A minibinder against the chemotaxis protein CheW

Our starting design is a helical minibinder of 94 residues, lying against CheW from Bacillaceae.

Target: MSKVVVVRTGNEEYAIPLQSVVSIEKIEGITPIPKMPDYVTGMIEKRQNVIPVIDLEYIFYHRFIKPDEHTRLVVVKSGEHIIGILVNEAKEIIEIPSESVKQIGLLASPATAYILGVVSLNDCLVTIINSEVLIGSLEGINVLLAEMESRQ

Starting design: DEALRRRNRRALEEFEAIMARLIRAYPNHKFIVIQLVKVFVAFEPIMNRGGTKEDYEAFIESLREEAERTRDERLRRVLRYLVRELRRLRRRYQ

Predicted starting complex, target first:
Amino acid sequence: MSKVVVVRTGNEEYAIPLQSVVSIEKIEGITPIPKMPDYVTGMIEKRQNVIPVIDLEYIFYHRFIKPDEHTRLVVVKSGEHIIGILVNEAKEIIEIPSESVKQIGLLASPATAYILGVVSLNDCLVTIINSEVLIGSLEGINVLLAEMESRQ
Amino acid sequence: DEALRRRNRRALEEFEAIMARLIRAYPNHKFIVIQLVKVFVAFEPIMNRGGTKEDYEAFIESLREEAERTRDERLRRVLRYLVRELRRLRRRYQ
Repeated sequence: MSKVVVVRTGNEEYAIPLQSVVSIEKIEGITPIPKMPDYVTGMIEKRQNVIPVIDLEYIFYHRFIKPDEHTRLVVVKSGEHIIGILVNEAKEIIEIPSESVKQIGLLASPATAYILGVVSLNDCLVTIINSEVLIGSLEGINVLLAEMESRQ
Repeated sequence: DEALRRRNRRALEEFEAIMARLIRAYPNHKFIVIQLVKVFVAFEPIMNRGGTKEDYEAFIESLREEAERTRDERLRRVLRYLVRELRRLRRRYQ
């Protein structure tokens, strides 16, 4: 069994393993960073940290989240970095039995590496995302990470 | 019987190959890849559990309905292609 955070973006639900999640926060003014890949919304200051913000709707659907009162920042640990994933809604934390997760089997490839599996929740299929692998696969991510380190 | 089980297994393998090829064709379209994975995950138990012909037809119809419902033109084309391929496999492996 493992705990996941269920999020919504692009009118679809996704799950992120809770062990990757540092916090779930409301958005507060995001400062754009010039010369970054399109999926980078910007950065936000929290306590003494500068956290980059990436747009999950852009990553999956190539369209930008229009923030509203449900919009949340899911802050995840990715290697030695802390990264905020912007989502339309962070719904609930639930426990998922490991045996209920459908594996991708022979569909496993570099193009599916960020997919941990699929689970049925309330008659809907929810994709479980390895956030570290997803982030590491993004074109230009090293440029963003280098920029963040320079601002510490 | 074993002959029927072997035919179902071969049909599943052929569909899996189609899905894998489509996924490789869309490496930068994560939404398409995710939808394809979900389609396969929904289909696999039908073949492995010995699902009825009615179960198979219901699955095909659900894909066709999703193809008409989606606003993503690329996903629509992919789902329509899968419906056609599943109908071809049905005829071949009935």

The structures here are computed, so every effect on binding is a prediction rather than a measurement.

The binder's second helix makes most of the contact. Its Lys30, Phe31 and Ile34 gather around the target's Phe60, its Lys38 forms a salt bridge with target Glu12, and its Val37, Phe40 and Val41 continue along a largely hydrophobic surface. From the first helix, Glu16 and Ile23 meet the target loop bearing Leu106 and Leu107. Each candidate is built on, and compared with, the best design so far, which we call the reference.

1. With F31H, Q35L, K38Q and A42R in helix 2, predicted binding is essentially unchanged. Gln38 gives up the salt bridge to target Glu12 but hydrogen-bonds to Thr127. His31 keeps the backbone bond to target Phe60, Arg42 rests on target Leu125, and Leu35 makes no lasting contact. Gains may offset losses, and the reference stays.

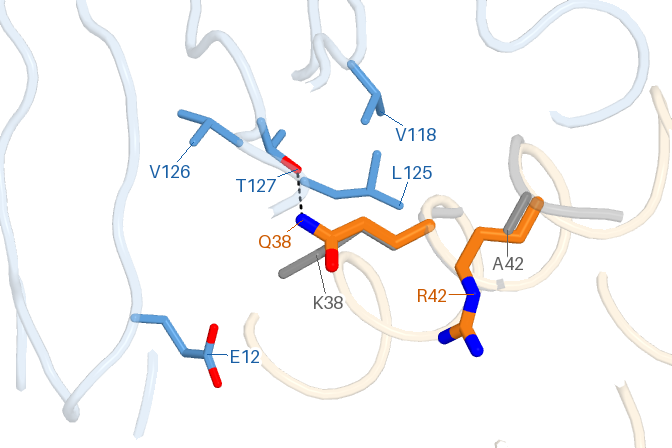
K38Q and A42R near target Glu12, Leu125 and Thr127, with old side chains gray, new ones orange and target residues blue. Throughout, dashed lines are the polar contacts of just the one model drawn; a bond that most other predictions lack is treated as absent in the text.

2. K30L, on its own, is expected to hurt. Lysine touches the target's Ile59, Phe60, Tyr114 and Leu134. Leucine gains a backbone hydrogen bond to Tyr114 but loses Ile59 and Leu134, and neighboring Phe31 loses its backbone bond to target Phe60. Lysine's long carbon chain probably spans this patch better, so we keep it.

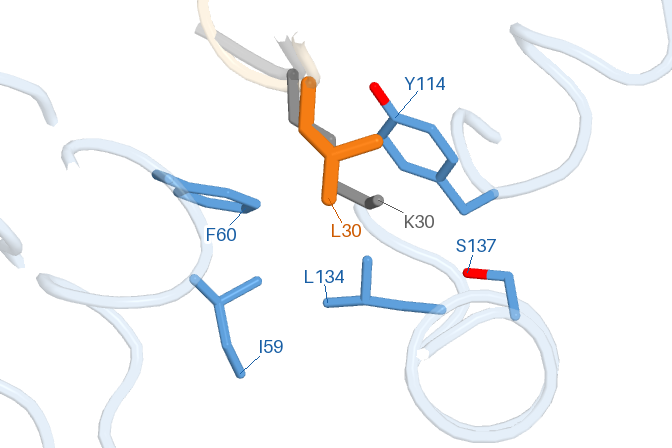
K30L beside target Ile59, Phe60, Tyr114 and Leu134.

3. Combining E16W, I23Y, V41R and A42Y gives a much poorer predicted binder. Trp16 adds contact with target Leu107, and Arg41 bonds to the backbone of target Gln103. But Tyr23 loses Leu107, Val37 loses target Ile104, and Tyr42 finds no partner. The added bulk may unseat the helices, and we drop the set.

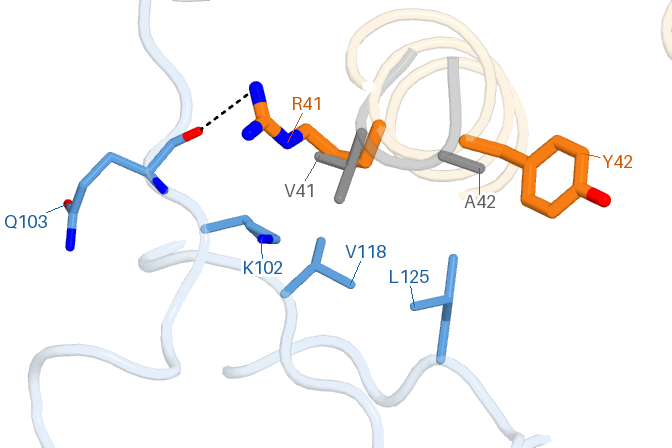
V41R and A42Y with target Lys102, Gln103, Val118 and Leu125.

4. P45M is expected to enhance affinity. Proline, in helix 2, has no stable contact with the target, whereas methionine reaches its Lys102. A flexible nonpolar chain can lie along lysine's carbon stem, and removing proline may also steady the helix. This becomes the reference.

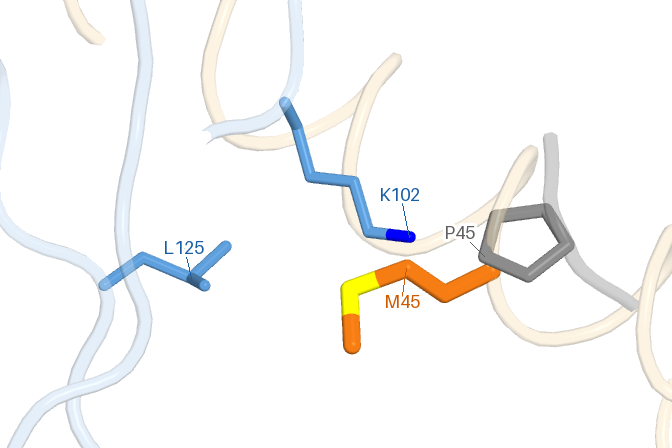
P45M near target Lys102 and Leu125.

5. The candidate with K30I, F31V, V33Y and V37D is predicted to bind far more weakly. Ile30 loses target Ile59, while Val31 and Tyr33 make some new contacts. Asp37 puts a charge between the target's Ile104 and Ile115, where valine was a natural match. Shedding water from that charge is plausibly costly, though the edit is not isolated. None is kept.

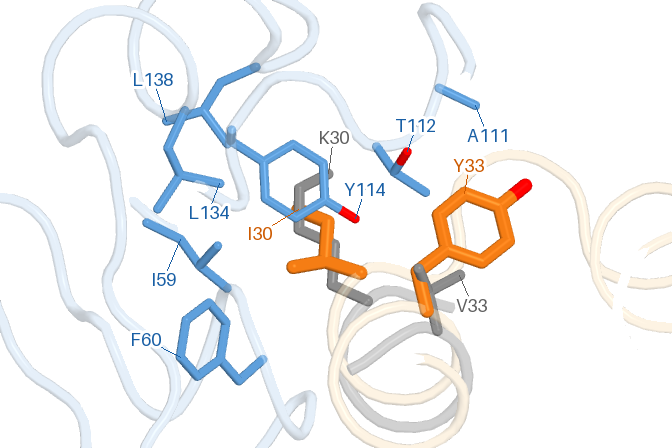
K30I and V33Y with target Ile59, Phe60, Ala111, Thr112 and Tyr114.

6. I23F, K30F, F31M and I34V leave predicted binding about level. Phe30 keeps all of lysine's partners and adds target Leu138, suggesting that reach matters more here than charge. Phe23 adds target Ala111, Met31 still meets target Tyr61, and the smaller Val34 loses target Tyr114. The reference stands.

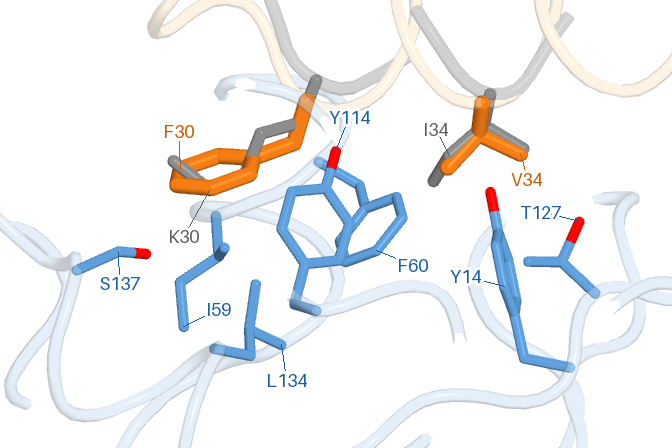
K30F and I34V among target Tyr14, Ile59, Phe60, Tyr114 and Leu134.

7. V33I is expected to make little difference. Valine, in helix 2, only grazes the target loop, and isoleucine's extra carbon settles against its Ala111. That seems too small a gain to matter, and valine stays.

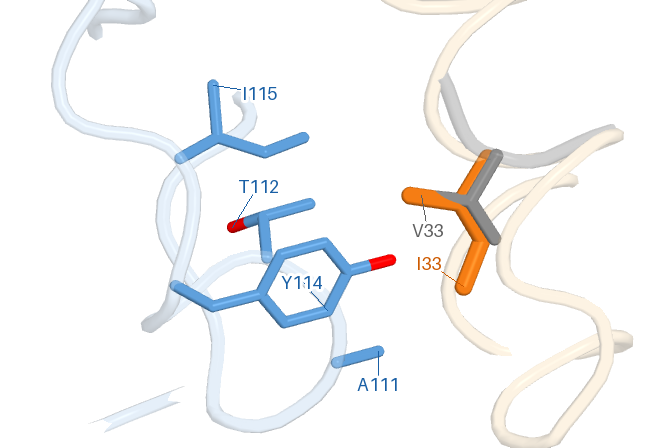
V33I beside target Ala111, Thr112, Tyr114 and Ile115.

8. After E66K, predicted binding is much the same. The edit reverses a charge in helix 3, but neither side chain holds a contact with the target. It is not adopted here.

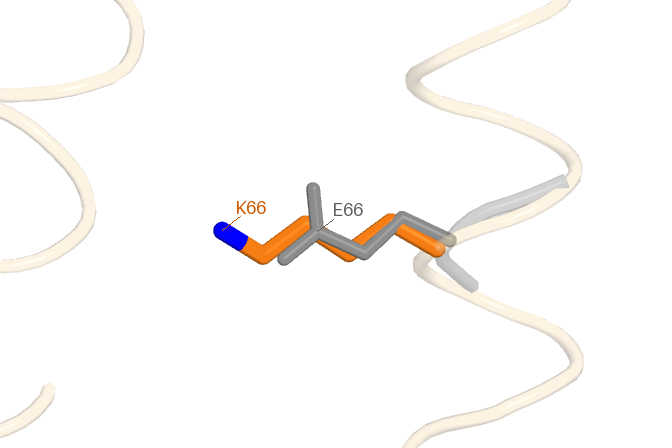
E66K, with no target residue close enough to draw.

9. Together, E16K, M19R, I23V and Q35E are expected to reduce affinity sharply. Lys16 loses glutamate's contact with target Leu106, Val23 loses target Thr112, and Glu35 touches nothing consistently. Arg19 meets target Leu107, but Phe40 leaves it, and Lys38 loses its bond to the backbone of target Leu125. The hold on the loop appears to loosen, and the set is discarded.

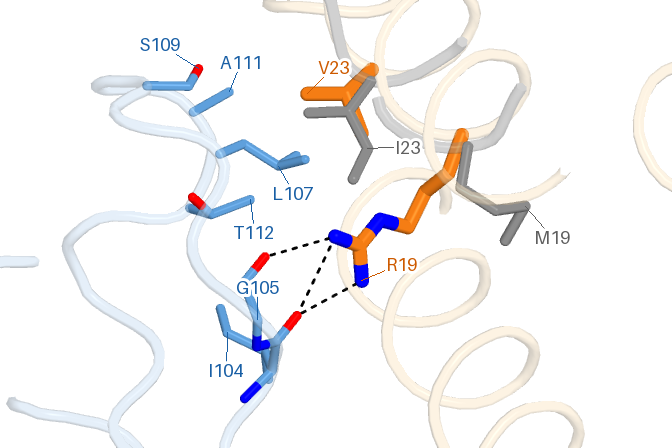
I23V and M19R near target Ile104, Leu107 and Thr112.

10. E16R, P27A, M47L and E66K yield a better predicted binder. Arg16 still lies against target Leu106, though without glutamate's hydrogen bond to its backbone. Ala27, in a loop, brushes target Ala111 as proline did, while Leu47 and Lys66 make no regular contact. The contacts do not explain the gain, and no single edit can claim it. All four enter the reference.

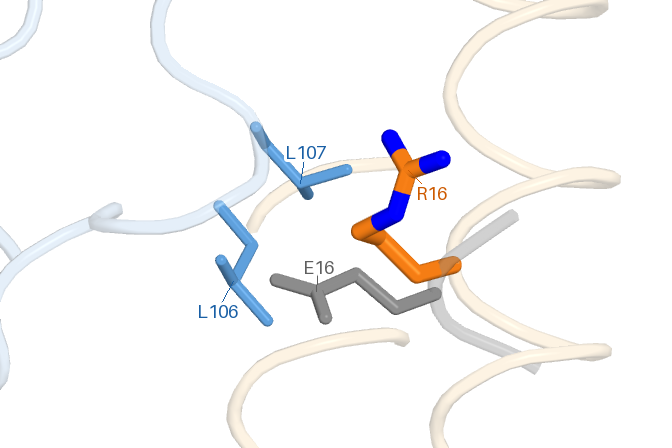
E16R beside target Leu106 and Leu107.

11. With V37F, A42F, M45N and R71Q, predicted binding is reduced. Phe37 spreads onto the target's Gln103, Gly117 and Val118, and Phe42 meets its Leu125. However, Asn45 loses target Lys102, and Gln71 loses a faint touch on target Asn11. Giving up methionine may contribute, as may crowding at 37. The reference holds.

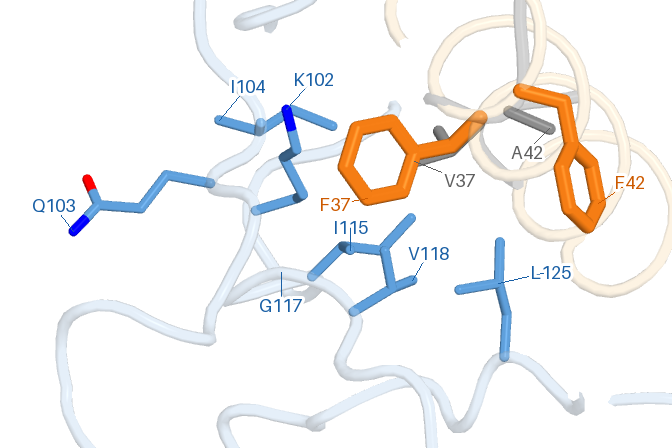
V37F and A42F with target Ile104, Ile115, Val118 and Leu125.

12. I23M, N28Q, K30M and V41W are expected to hurt as a group. Met23 keeps isoleucine's partners and Gln28 stays clear of the target, but Met30 misses target Ile59. Trp41 trades target Val118 for Leu125, and binder Glu44 forms a salt bridge with target Lys102 while Met45 loses it. Tryptophan may be too large here. We keep none of these.

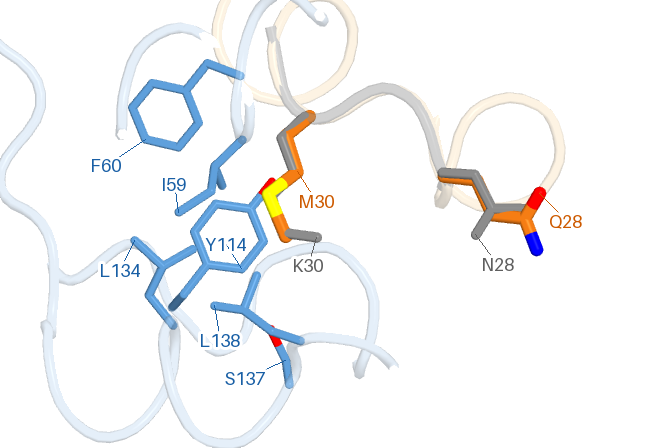
K30M and N28Q with target Ile59, Phe60, Tyr114 and Leu134.

13. R77A has no clear effect on predicted binding. This helix 4 position makes no sustained target contact with either side chain, and arginine remains.

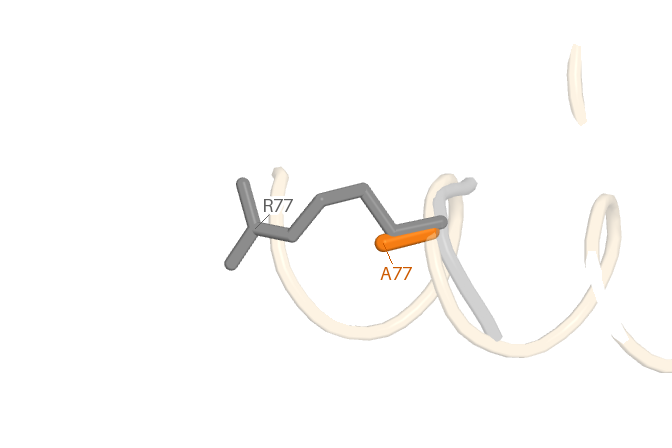
R77A, with no target residue within drawing range.

14. For A42G, predicted binding is about unchanged. Alanine and glycine both just skim target Leu125, so the methyl group seems to add little. Alanine stays in helix 2.

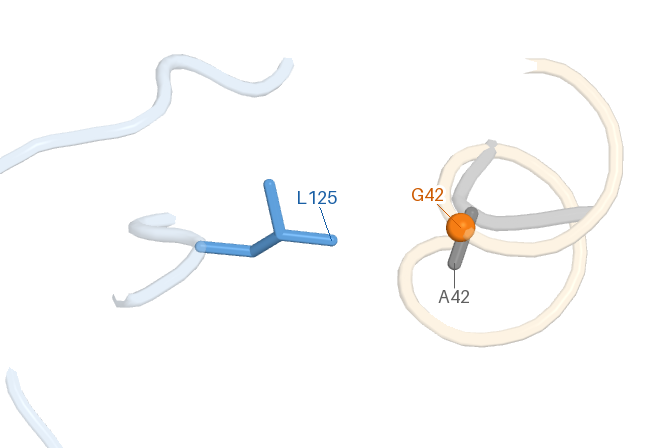
A42G next to target Leu125.

15. N28Q is expected neither to help nor to hurt. The loop asparagine only grazes target His62, and glutamine lets that touch go at no apparent cost. The edit is left out.

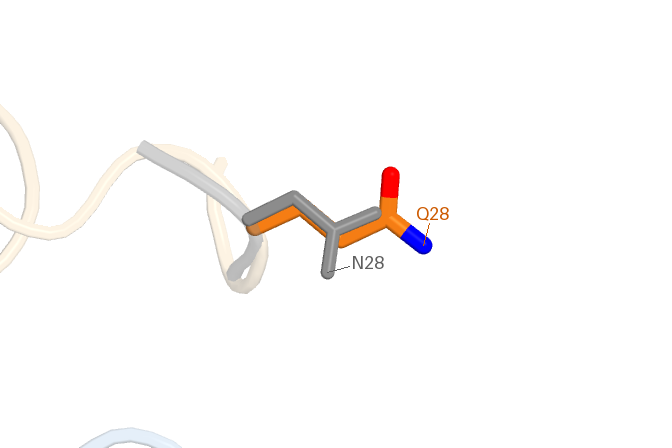
N28Q, with no target residue near enough to show.

16. R16W, K30L, V37M and V41Y are predicted to weaken binding greatly. Trp16, Met37 and Tyr41 all touch more of the target than the residues they replace. Yet Leu30 again loses target Ile59 and Leu134, Phe31 loses its backbone bond, and Met45 leaves target Lys102, which pairs with Glu44. Broader contact apparently cannot offset these losses, so the reference is retained.

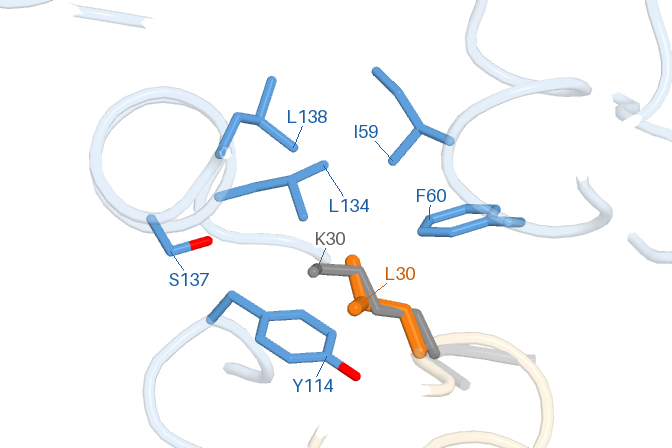
K30L with target Ile59, Phe60, Tyr114 and Leu134.

17. I23L, K30E, I34L and R71K make a poorer predicted binder. Leu23 loses target Leu107, and Glu30 loses target Ile59 and Leu134. Leu34 exchanges target Tyr114 and Thr127 for Ile115, and Met45 again leaves target Lys102. A short acidic chain probably suits the nonpolar patch at 30 badly, and the isoleucines' branching may matter too. The set is not kept.

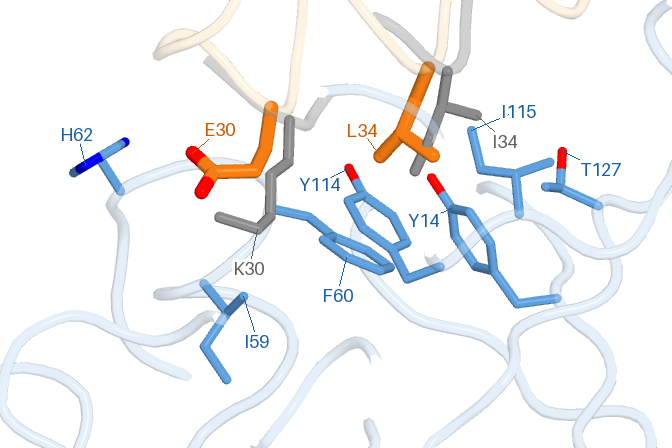
I34L and K30E among target Tyr14, Ile59, Phe60, Tyr114 and Thr127.

18. With R71K alone, predicted binding holds roughly steady. Lysine drops the loop arginine's glancing contact with target Asn11, which suggests the previous candidate's decline comes from its other edits. Arginine stays.

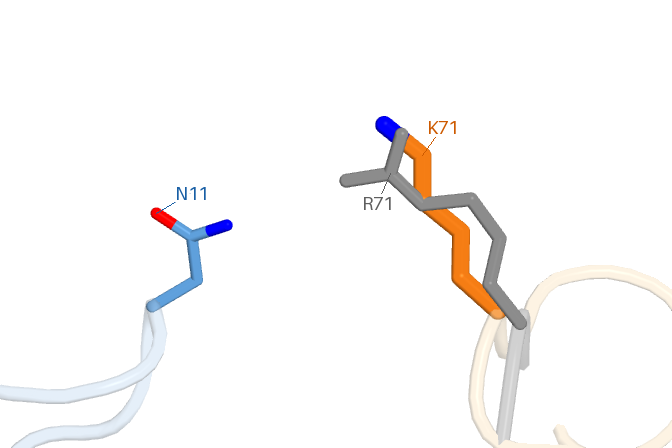
R71K near target Asn11.

The best design is candidate 10, carrying E16R, P27A, P45M, M47L and E66K. It is predicted to bind more tightly than the start, with a confidently modeled interface.

Final design: DEALRRRNRRALEEFRAIMARLIRAYANHKFIVIQLVKVFVAFEMILNRGGTKEDYEAFIESLREKAERTRDERLRRVLRYLVRELRRLRRRYQ

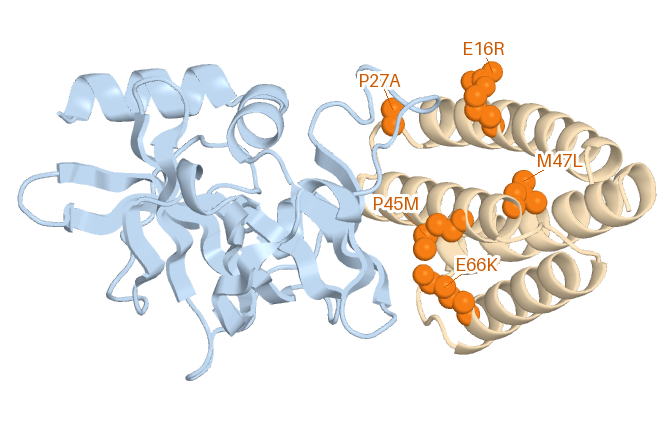
The final complex, with the target pale blue, the binder pale orange and side chains that differ from the start as orange spheres.

So what does CheW want? The predictions favor a helix that lays nonpolar side chains along its surface. Binder position 30 needs the reach to cover target Ile59, Phe60, Tyr114 and Leu134. Lysine does this, as does phenylalanine in a combined edit, and every substitution that loses Ile59 belongs to a poorer predicted binder. Beside it, the favored design keeps Phe31 bonded to the backbone of target Phe60, Ile34 against target Tyr14 and Tyr114, and Lys38 paired with target Glu12, although a candidate without that salt bridge comes out level.

Further along, the predictions favor compact valines at 37 and 41, and methionine at 45 reaching target Lys102, the one edit expected to help on its own. Arg16, Ile23 and Phe40 hold the target's Leu106 and Leu107. They argue against leucine at 30 and, less firmly because the edits come in groups, against charge or extra bulk at 37 and 41, or losing the hold of position 23 on that loop. Single edits at the fringe change little, and touching more of the target does not by itself improve predicted binding.